# Shaping a minibinder against an HPt domain

The target is an HPt domain-containing protein from Burkholderiales, and the sequence used here may be just one domain of it.

Target sequence: MTASQPAALLDPEAIRRLRELDPSGGNKLLERVVAAFSNSLDRLLPDLARAREGATPDLAVVRHVSHTLKSSSASLGAMALSARCADIETMVRDGRVDGLSEQLDAMLQDIQQVRAALAALL

Starting binder, 66 residues: MEEEEELEEEELDADDEVFRVLLRRLARIRAELEKAKDPAAAKFLRSKKKKAIEYIVEHFARDDAQ

In silico complex, binder last:
């Protein structure tokens, strides 16, 4: 139904804080942070895909990916993605796997939207 | 009443505290650089600024997967 989210997908306060620390853009702070987040995704997402290939998911990998993205997405103001990552981390830490695949699919959709929103800032 | 803003701030901070510390360090270095009149002090502060920015960027690279 809805293919994209409005500008609230990234908390504008979080982005504003980064811009204010490099107001001239001379250090390319925002660009470098966005690139670092994208590079982290490029490493984490293949790991997650491999963790999901078996009949039972590799929960240590799922926990690592969700923990890492909880922090990095919150830092960029992607608060819905961060909250989902926190929920997934809690599920896995508690040993619960019911509904995990659906949560991971939703996380991947959130990630796609966040990547697009970050690219638009540049 | 503004207590709701405080609650939102606390919900954001569990794993984000390191990032906010790094941002505050950069802001402090920028403020000192703005006041610096001695060229040697300014050069030192620009080096610290570069390192502070690197730490912020590296925050997103810490997934350390092999």
């Amino acid at each position: 139904m809805t293919a994209s989210q409005p500008a609230a997908l990234l908390d504008p306060e979080a982005i504003r804080r980064l811009r204010e620390l490099d107001p001239s853009g001379g250090n390319k702070l925002l660009e470098r942070v966005v690139a670092a987040f994208s590079n982290s995704l490029d490493r984490l997402l293949p790991d997650l895909a491999r963790a999901r290939e078996g009949a039972t998911p590799d929960l240590a990998v799922v926990r690592h990916v969700s923990h890492t993205l909880k922090s990095s997405s919150a830092s960029l103001g992607a608060m819905a993605l961060s909250a989902r990552c926190a929920d997934i981390e809690t599920m896995v830490r508690d040993g619960r796997v019911d509904g995990l695949s659906e949560q991971l699919d939703a996380m991947l959709q959130d990630i796609q939207q966040v990547r697009a929103a970050l690219a638009a800032l540049l | 009443m503004e207590e709701e803003e405080e609650l939102e701030e606390e919900e954001l901070d569990a794993d984000d505290e390191v990032f906010r510390v790094l941002l505050r360090r950069l802001a402090r270095i920028r403020a000192e650089l703005e006041k610096a009149k001695d060229p040697a002090a300014a050069k030192f502060l620009r080096s610290k600024k570069k390192k502070a920015i690197e730490y912020i960027v590296e925050h997103f690279a810490r997934d350390d997967a092999q």

The site is mostly helical. On the target it includes the nonpolar L21, V33, A36, F37 and L76, the serines S40, S71, S72 and S75, and charged residues such as R43 and K70. The binder meets it with two helices and a trailing loop.

Nothing here is measured: every structure and every effect on binding is a computer prediction. Each mutant is built on the running best, initially the starting binder, and compared with it. Swaps always refer to binder residues.

## 1. L23V and F60Y

Problem: L23, in the binder's first helix, rests against target L21. F60, in the second, lies among target V33, A36, S72, S75 and L76. What do L23V and F60Y do together?

Solution: The mutant is predicted to bind far worse, with no reliable placement on the target. Valine shortens a nonpolar contact and tyrosine brings a hydroxyl into largely nonpolar surroundings, so either could be responsible.

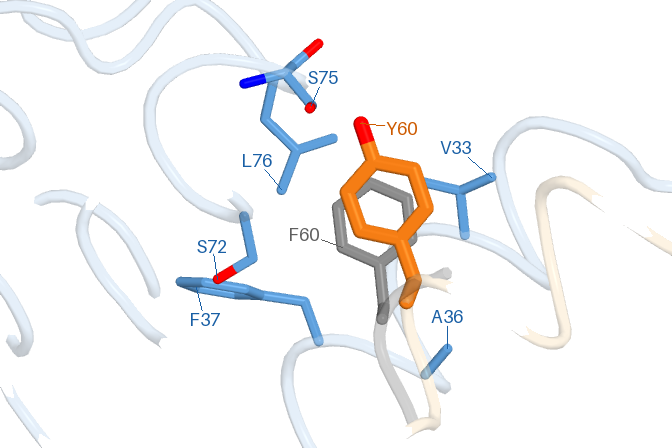
F60Y beside target V33, A36, F37 and L76, with the old side chain gray, the new one orange and target residues blue. Each close-up shows one of several predicted models, with close polar atoms joined by dashes; the discussion ignores those that don't recur across predictions.

## 2. A27F and F60Y

Problem: Binder A27, in the first helix, only grazes target L21. How does A27F fare alongside F60Y, which again alters the ring near target V33 and L76?

Solution: Predicted binding is far worse, and no dependable pose emerges. The recurring tyrosine is a suspect, though the bulk added at 27 might also clash.

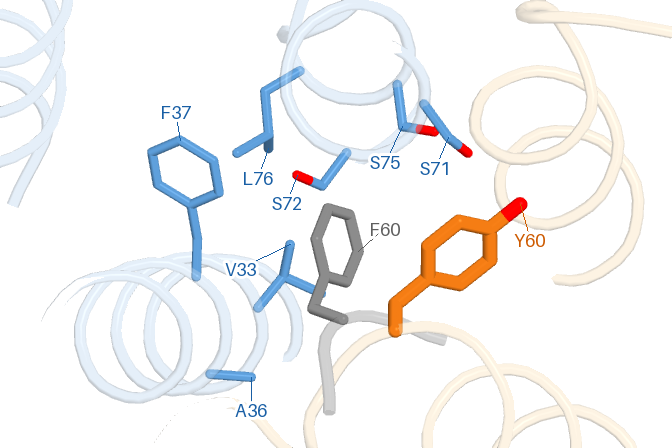
F60Y laid onto the earlier pose, near target V33, A36, F37 and L76.

## 3. F19N and F60T

Problem: Binder F19, in the first helix, lies against target S75, which F60 also touches. What follows from F19N with F60T?

Solution: This pair is predicted to bind far worse, and its position is uncertain. Trading both rings for small polar groups probably removes much of the buried surface.

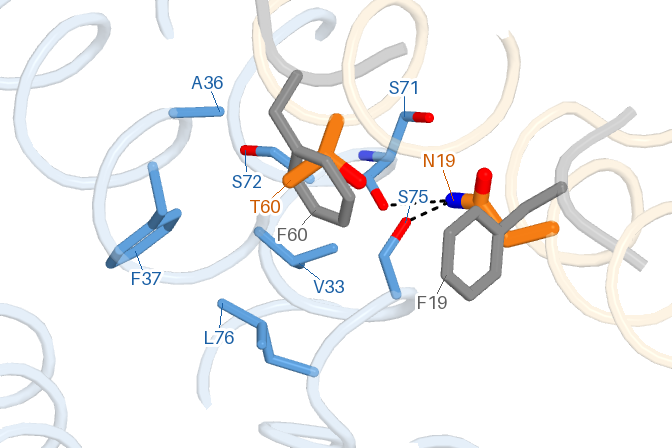
F60T and F19N, with target V33, A36, S75 and L76.

## 4. F19L and F60Y

Problem: F19L puts a branched, nonpolar side chain in place of the ring on target S75, while F60Y adds a hydroxyl to the ring by target L76. How do they combine?

Solution: The prediction is for far worse binding, without a trustworthy pose. Since F60Y is present again, this says little about leucine at 19.

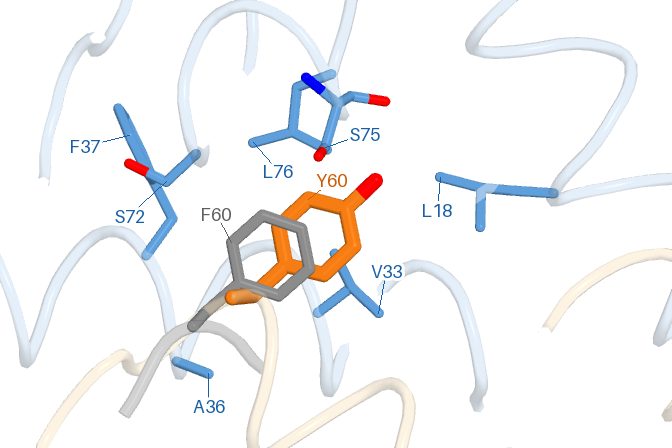
F60Y laid onto the earlier pose, among target L18, V33, F37 and L76.

## 5. D15L and R30K

Problem: In the binder's first helix, D15 touches target S71, while R30 contacts target L21 and P23 and hydrogen-bonds to the L21 backbone. What about D15L with R30K?

Solution: The mutant is predicted to bind worse. L15 reaches target K70 and S71, but K30 only brushes target E20 and L21, and the hydrogen bond is gone. Binder R20 also comes near the like-charged target R17. Lysine keeps the charge but may lack the reach and bonding geometry of arginine.

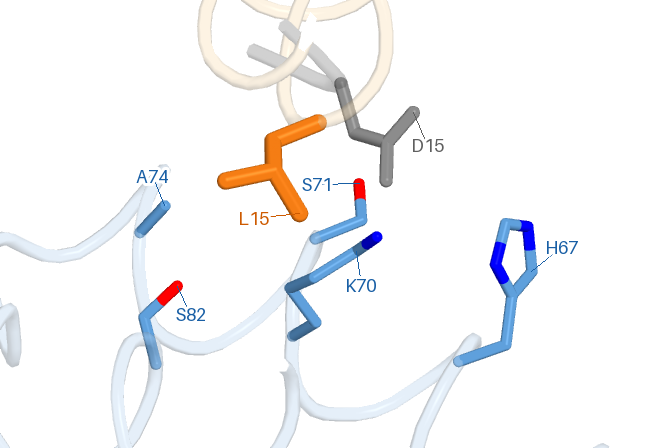
D15L beside target H67, K70, S71 and A74.

## 6. F19V and L23V

Problem: Binder F19 contacts target S75, and binder L23 contacts target L21. What happens with F19V and L23V?

Solution: Far worse binding is predicted, with no convincing pose, even though F60 is intact. Valine is shorter than either residue and less comfortable in a helix, so both packing and helix stability may suffer.

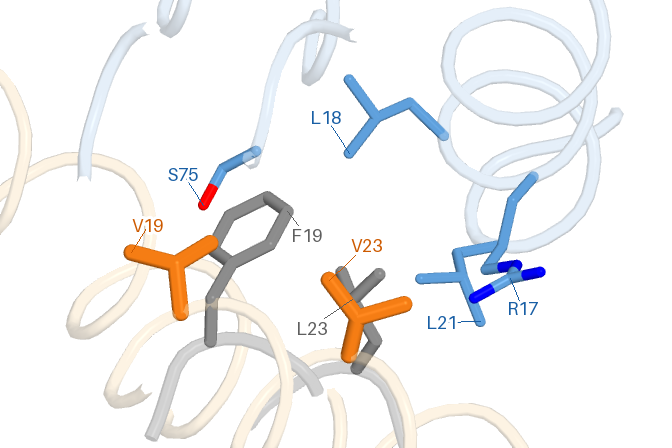
L23V and F19V, with target R17, L18, L21 and S75.

## 7. D16E and F60W

Problem: Binder D16, in the first helix, makes glancing contact with target A74 and S75, and F60 sits by target V33 and L76. What is the effect of D16E with F60W?

Solution: The mutant is predicted to bind far worse and finds no settled placement. Tryptophan may be too large for the space at 60, although its effect cannot be separated from that of D16E.

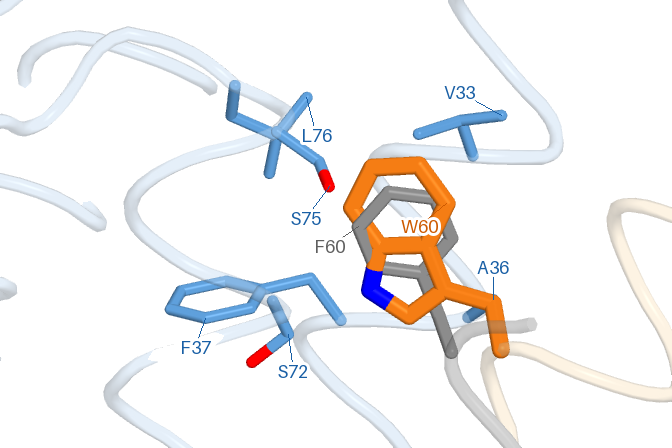
F60W among target V33, A36, F37 and L76.

## 8. F19Y and E58K

Problem: Binder F19 leans on target S75, while E58, in the second helix, has no lasting target contact. How do F19Y and E58K fare?

Solution: This mutant is predicted to bind far better and becomes the running best, carrying both swaps forward. Y19 still leans on target S75, K58 makes no lasting contact, and binder D15 leaves target S71. These contacts do not explain the gain. The hydroxyl may suit a partly polar spot, or the charge reversal may help indirectly.

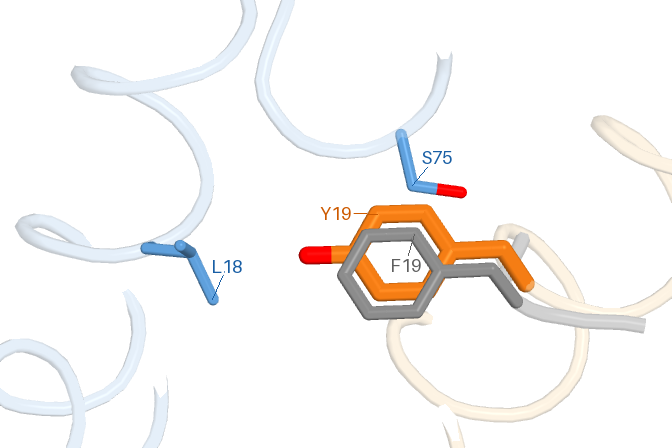
F19Y with target L18 and S75.

## 9. K49Y and R62K

Problem: Binder K49, in the second helix, skims target N27. R62, in the trailing loop, now hydrogen-bonds to target S71. What do K49Y and R62K do?

Solution: They are predicted to make binding far worse. K62 keeps the bond to target S71. Y49 contacts target N27 and hydrogen-bonds to the target L21 backbone, while binder R30 loses its bond there. The new bond may be a poor substitute for the arginine's.

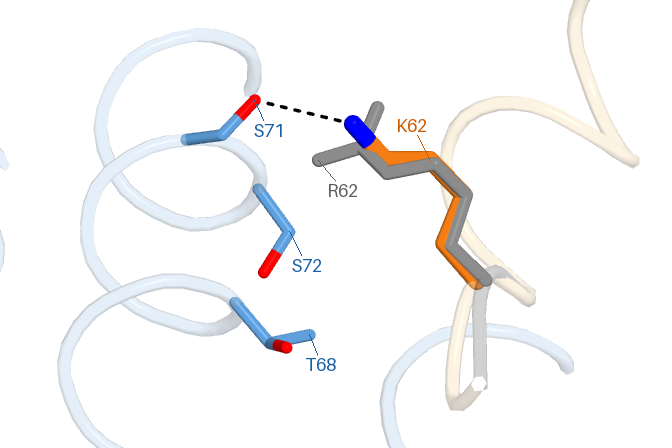
R62K near target T68, S71 and S72.

## 10. Y19Q and L26S

Problem: In the binder's first helix, Y19 meets target S75 and L26 meets target L21. What results from Y19Q and L26S?

Solution: Predicted binding is far worse, and the binder cannot be placed reliably. Glutamine offers no flat ring and serine little nonpolar surface, so both contacts plausibly weaken.

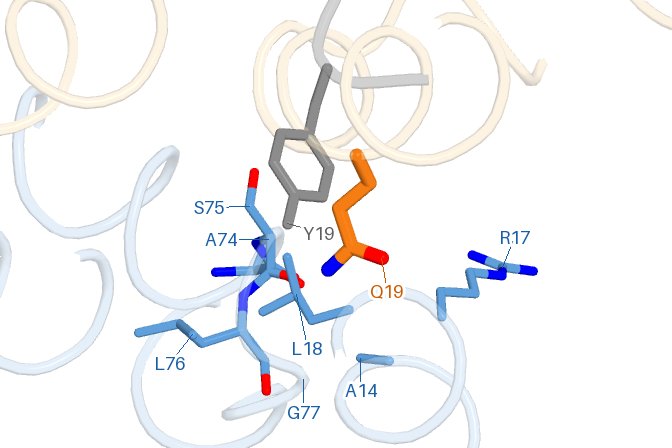
Y19Q laid onto the earlier pose, near target R17, L18, A74 and S75.

## 11. F60Y and A65L

Problem: Binder F60 now touches target V33, A36, F37, S72, S75 and L76, whereas A65, in the trailing loop, has no stable contact. How does F60Y fare with A65L?

Solution: The mutant is predicted to bind far worse. The pose shifts, and Y60 retains only target S75. Since L65 also makes no stable contact, this is the clearest suggestion that the nonpolar pocket around 60 cannot accommodate a hydroxyl.

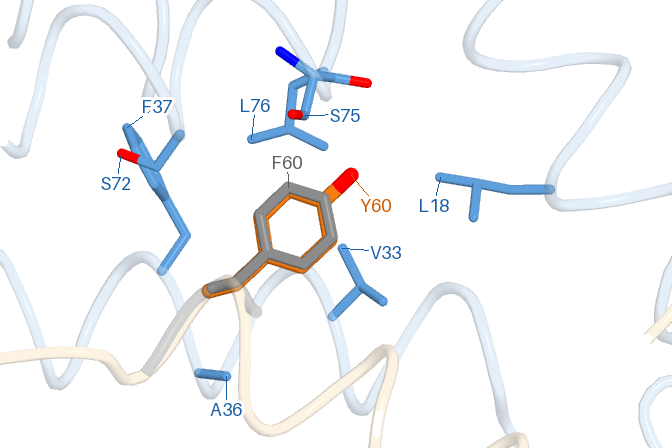
F60Y with target V33, A36, F37, S75 and L76.

## 12. L26K and F60R

Problem: Binder L26 rests on target L21, and F60 occupies the pocket by target F37. What happens when L26K and F60R make both positively charged?

Solution: The modelled binding is far worse, in a different pose. K26 has no persistent contact, and R60 hydrogen-bonds to target S71 outside the pocket. The cost of burying charges against nonpolar residues is a likely cause.

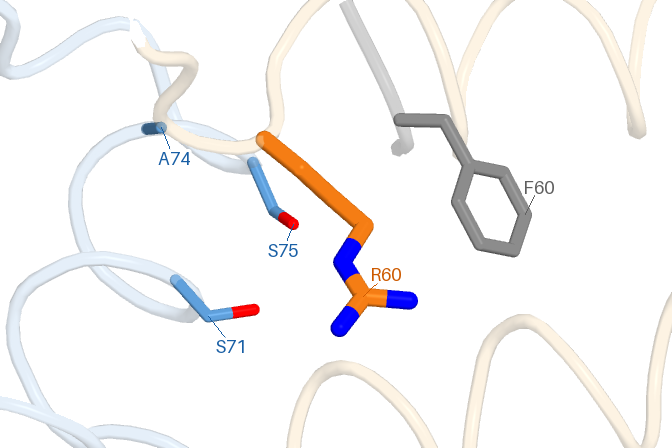
F60R with the old binder laid onto the new pose, near target S71, A74 and S75.

## 13. K49H and R62Q

Problem: Binder K49 lightly touches target N27, and R62 hydrogen-bonds to target S71. What comes of K49H with R62Q?

Solution: The pair is predicted to bind far worse. H49 grazes target L21 and N27, Q62 touches target T68 instead of bonding to S71, and binder D15 returns to target S71. As in mutant 9, binder R30 loses its bond to the target L21 backbone, so a ring at 49 may disturb it. Both mutants also lack R62, leaving the cause open.

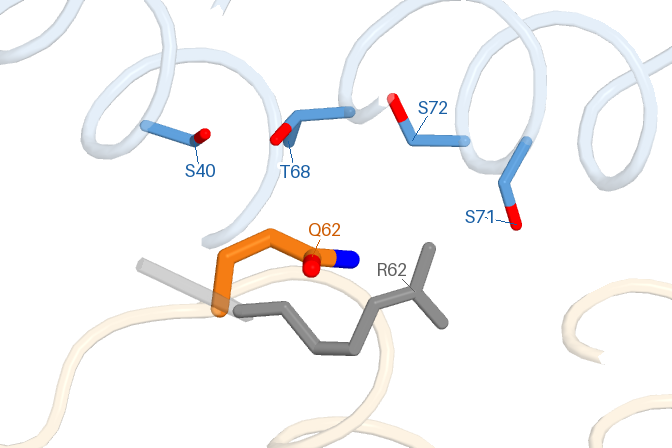
R62Q near target S40, T68, S71 and S72.

## 14. D16E and H59W

Problem: Binder D16 now has no consistent contact, and H59, in the second helix, hydrogen-bonds to target S75. What is the effect of D16E with H59W?

Solution: The mutant is predicted to bind better, and both swaps enter the running best. E16 reaches target S71, and W59 spreads over target S71, S72 and S75. Binder I53 gains target L29, while R62 adds hydrogen bonds to target S72 and the T68 backbone. Small serines probably leave room for a broad ring, though the longer glutamate may contribute too.

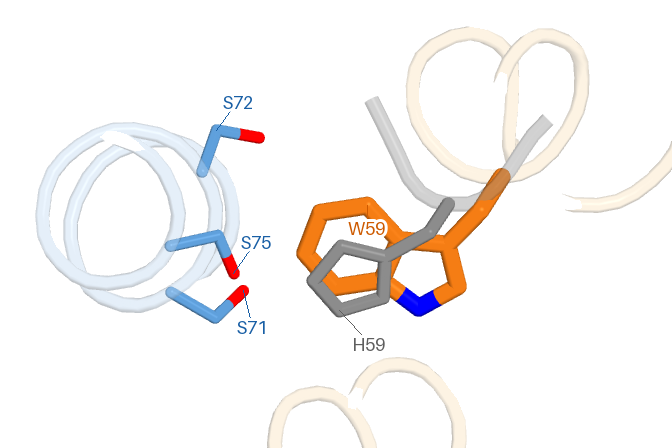
H59W against target S71, S72 and S75.

## 15. M1S and A61N

Problem: Binder M1, at the start of the chain, has no regular target contact. A61, ending the second helix, just reaches target R43. How do M1S and A61N fare?

Solution: Better binding is predicted, and this becomes the running best with both swaps. S1 makes no regular contact, but N61 sits against target S40 and hydrogen-bonds to target R43 and the backbone of A36 and S40. Binder F60's backbone bonds to target S40, and binder D63 gains a salt bridge to target R43 and a hydrogen bond to target H64, although R62 releases target S71. Asparagine, able to donate and accept hydrogen bonds, is the likelier contributor.

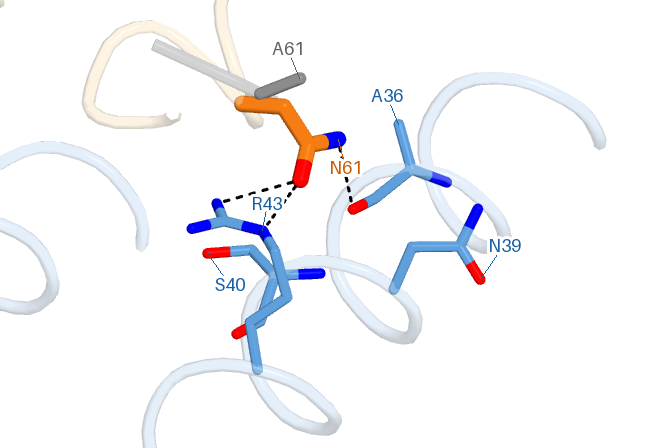
A61N beside target A36, N39, S40 and R43.

## 16. L26V and F60Q

Problem: Binder L26 contacts target L21, while F60 fills its pocket and bonds through its backbone to target S40. What do L26V and F60Q do?

Solution: This mutant is predicted to bind far worse, with no credible pose. Glutamine is probably too polar to replace the ring, and valine may fall short of target L21.

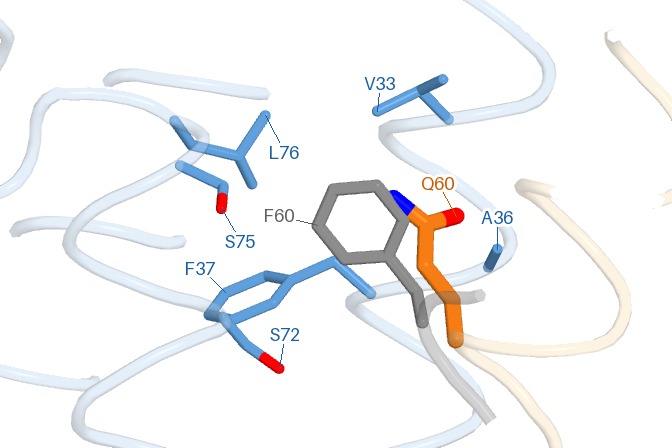
F60Q laid onto the earlier pose, among target V33, A36, F37 and L76.

## 17. E16D and F60R

Problem: Binder E16 touches target S71, and F60 lies against target V33, F37 and L76. What follows from E16D with F60R?

Solution: The prediction is far worse binding. The pose changes, and neither new residue holds a target contact. Earlier designs keep their pose with aspartate at 16, so the charge at 60 is the more probable cause.

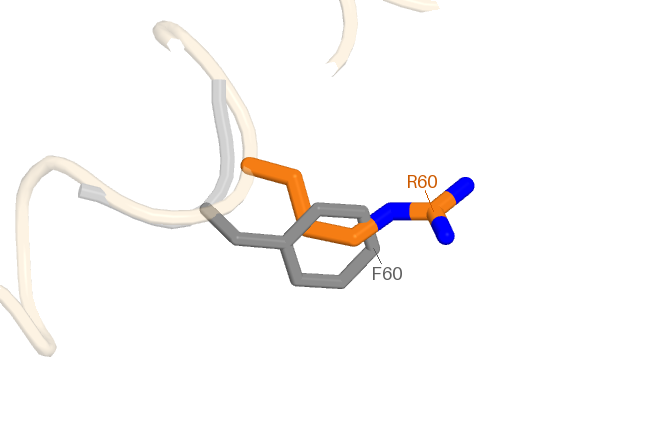
F60R with the old binder laid onto the new pose, where no target residue is close enough to draw.

## 18. E16Y and K50R

Problem: Binder E16 meets target S71, while K50, in the second helix, has no enduring contact. How do E16Y and K50R compare?

Solution: The mutant is predicted to bind about as well, and the running best stays. Y16 lies on target A74 and S75, and R50 makes no enduring contact. Binder F60 regains target S75, while N61 loses its bond to the target A36 backbone. These changes may roughly cancel.

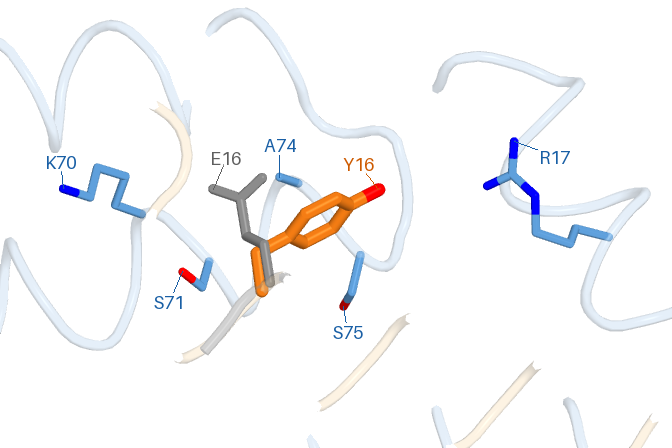
E16Y near target K70, S71, A74 and S75.

## The resulting design

The best design overall is mutant 15, carrying M1S, D16E, F19Y, E58K, H59W and A61N. It is predicted to bind far better than the start, and its interface is modelled with confidence.

Final sequence: SEEEEELEEEELDADEEVYRVLLRRLARIRAELEKAKDPAAAKFLRSKKKKAIEYIVKWFNRDDAQ

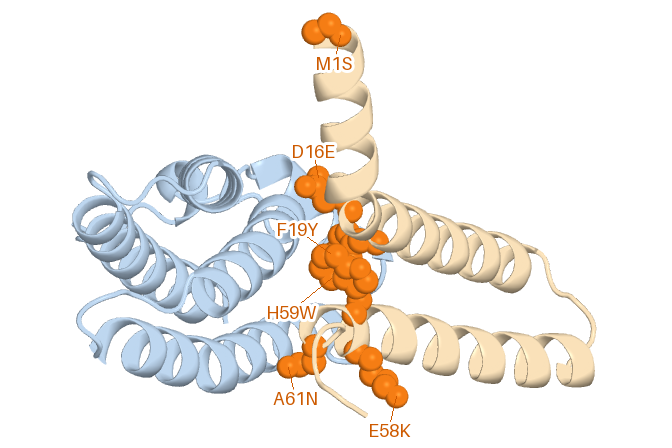
The final complex, with the target pale blue, the binder pale orange and side chains that differ from the start as orange spheres.

## What does this target want from a binder?

Every swap is tested in a pair, so single-position preferences are inferences. The predictions most consistently favor phenylalanine at binder position 60, against target V33, A36, F37 and L76. All mutants with tyrosine, tryptophan, threonine, glutamine or arginine there are predicted to bind far worse.

Around target S71, S72 and S75, the predictions favor aromatic rings, with tyrosine at binder 19 and tryptophan at 59. Binder position 16 appears tolerant. At target L21 they favor binder leucines at 23 and 26, plus R30 bonding to the target backbone.

At the polar edge, they favor binder N61, R62 and D63, whose bonds reach target S40, R43, H64, T68 and S72. The changes to avoid, on this computed evidence, are replacing F60, removing the ring at 19, shortening or charging the leucines, disturbing R30's hydrogen bond, and putting a ring at 49 while giving up R62.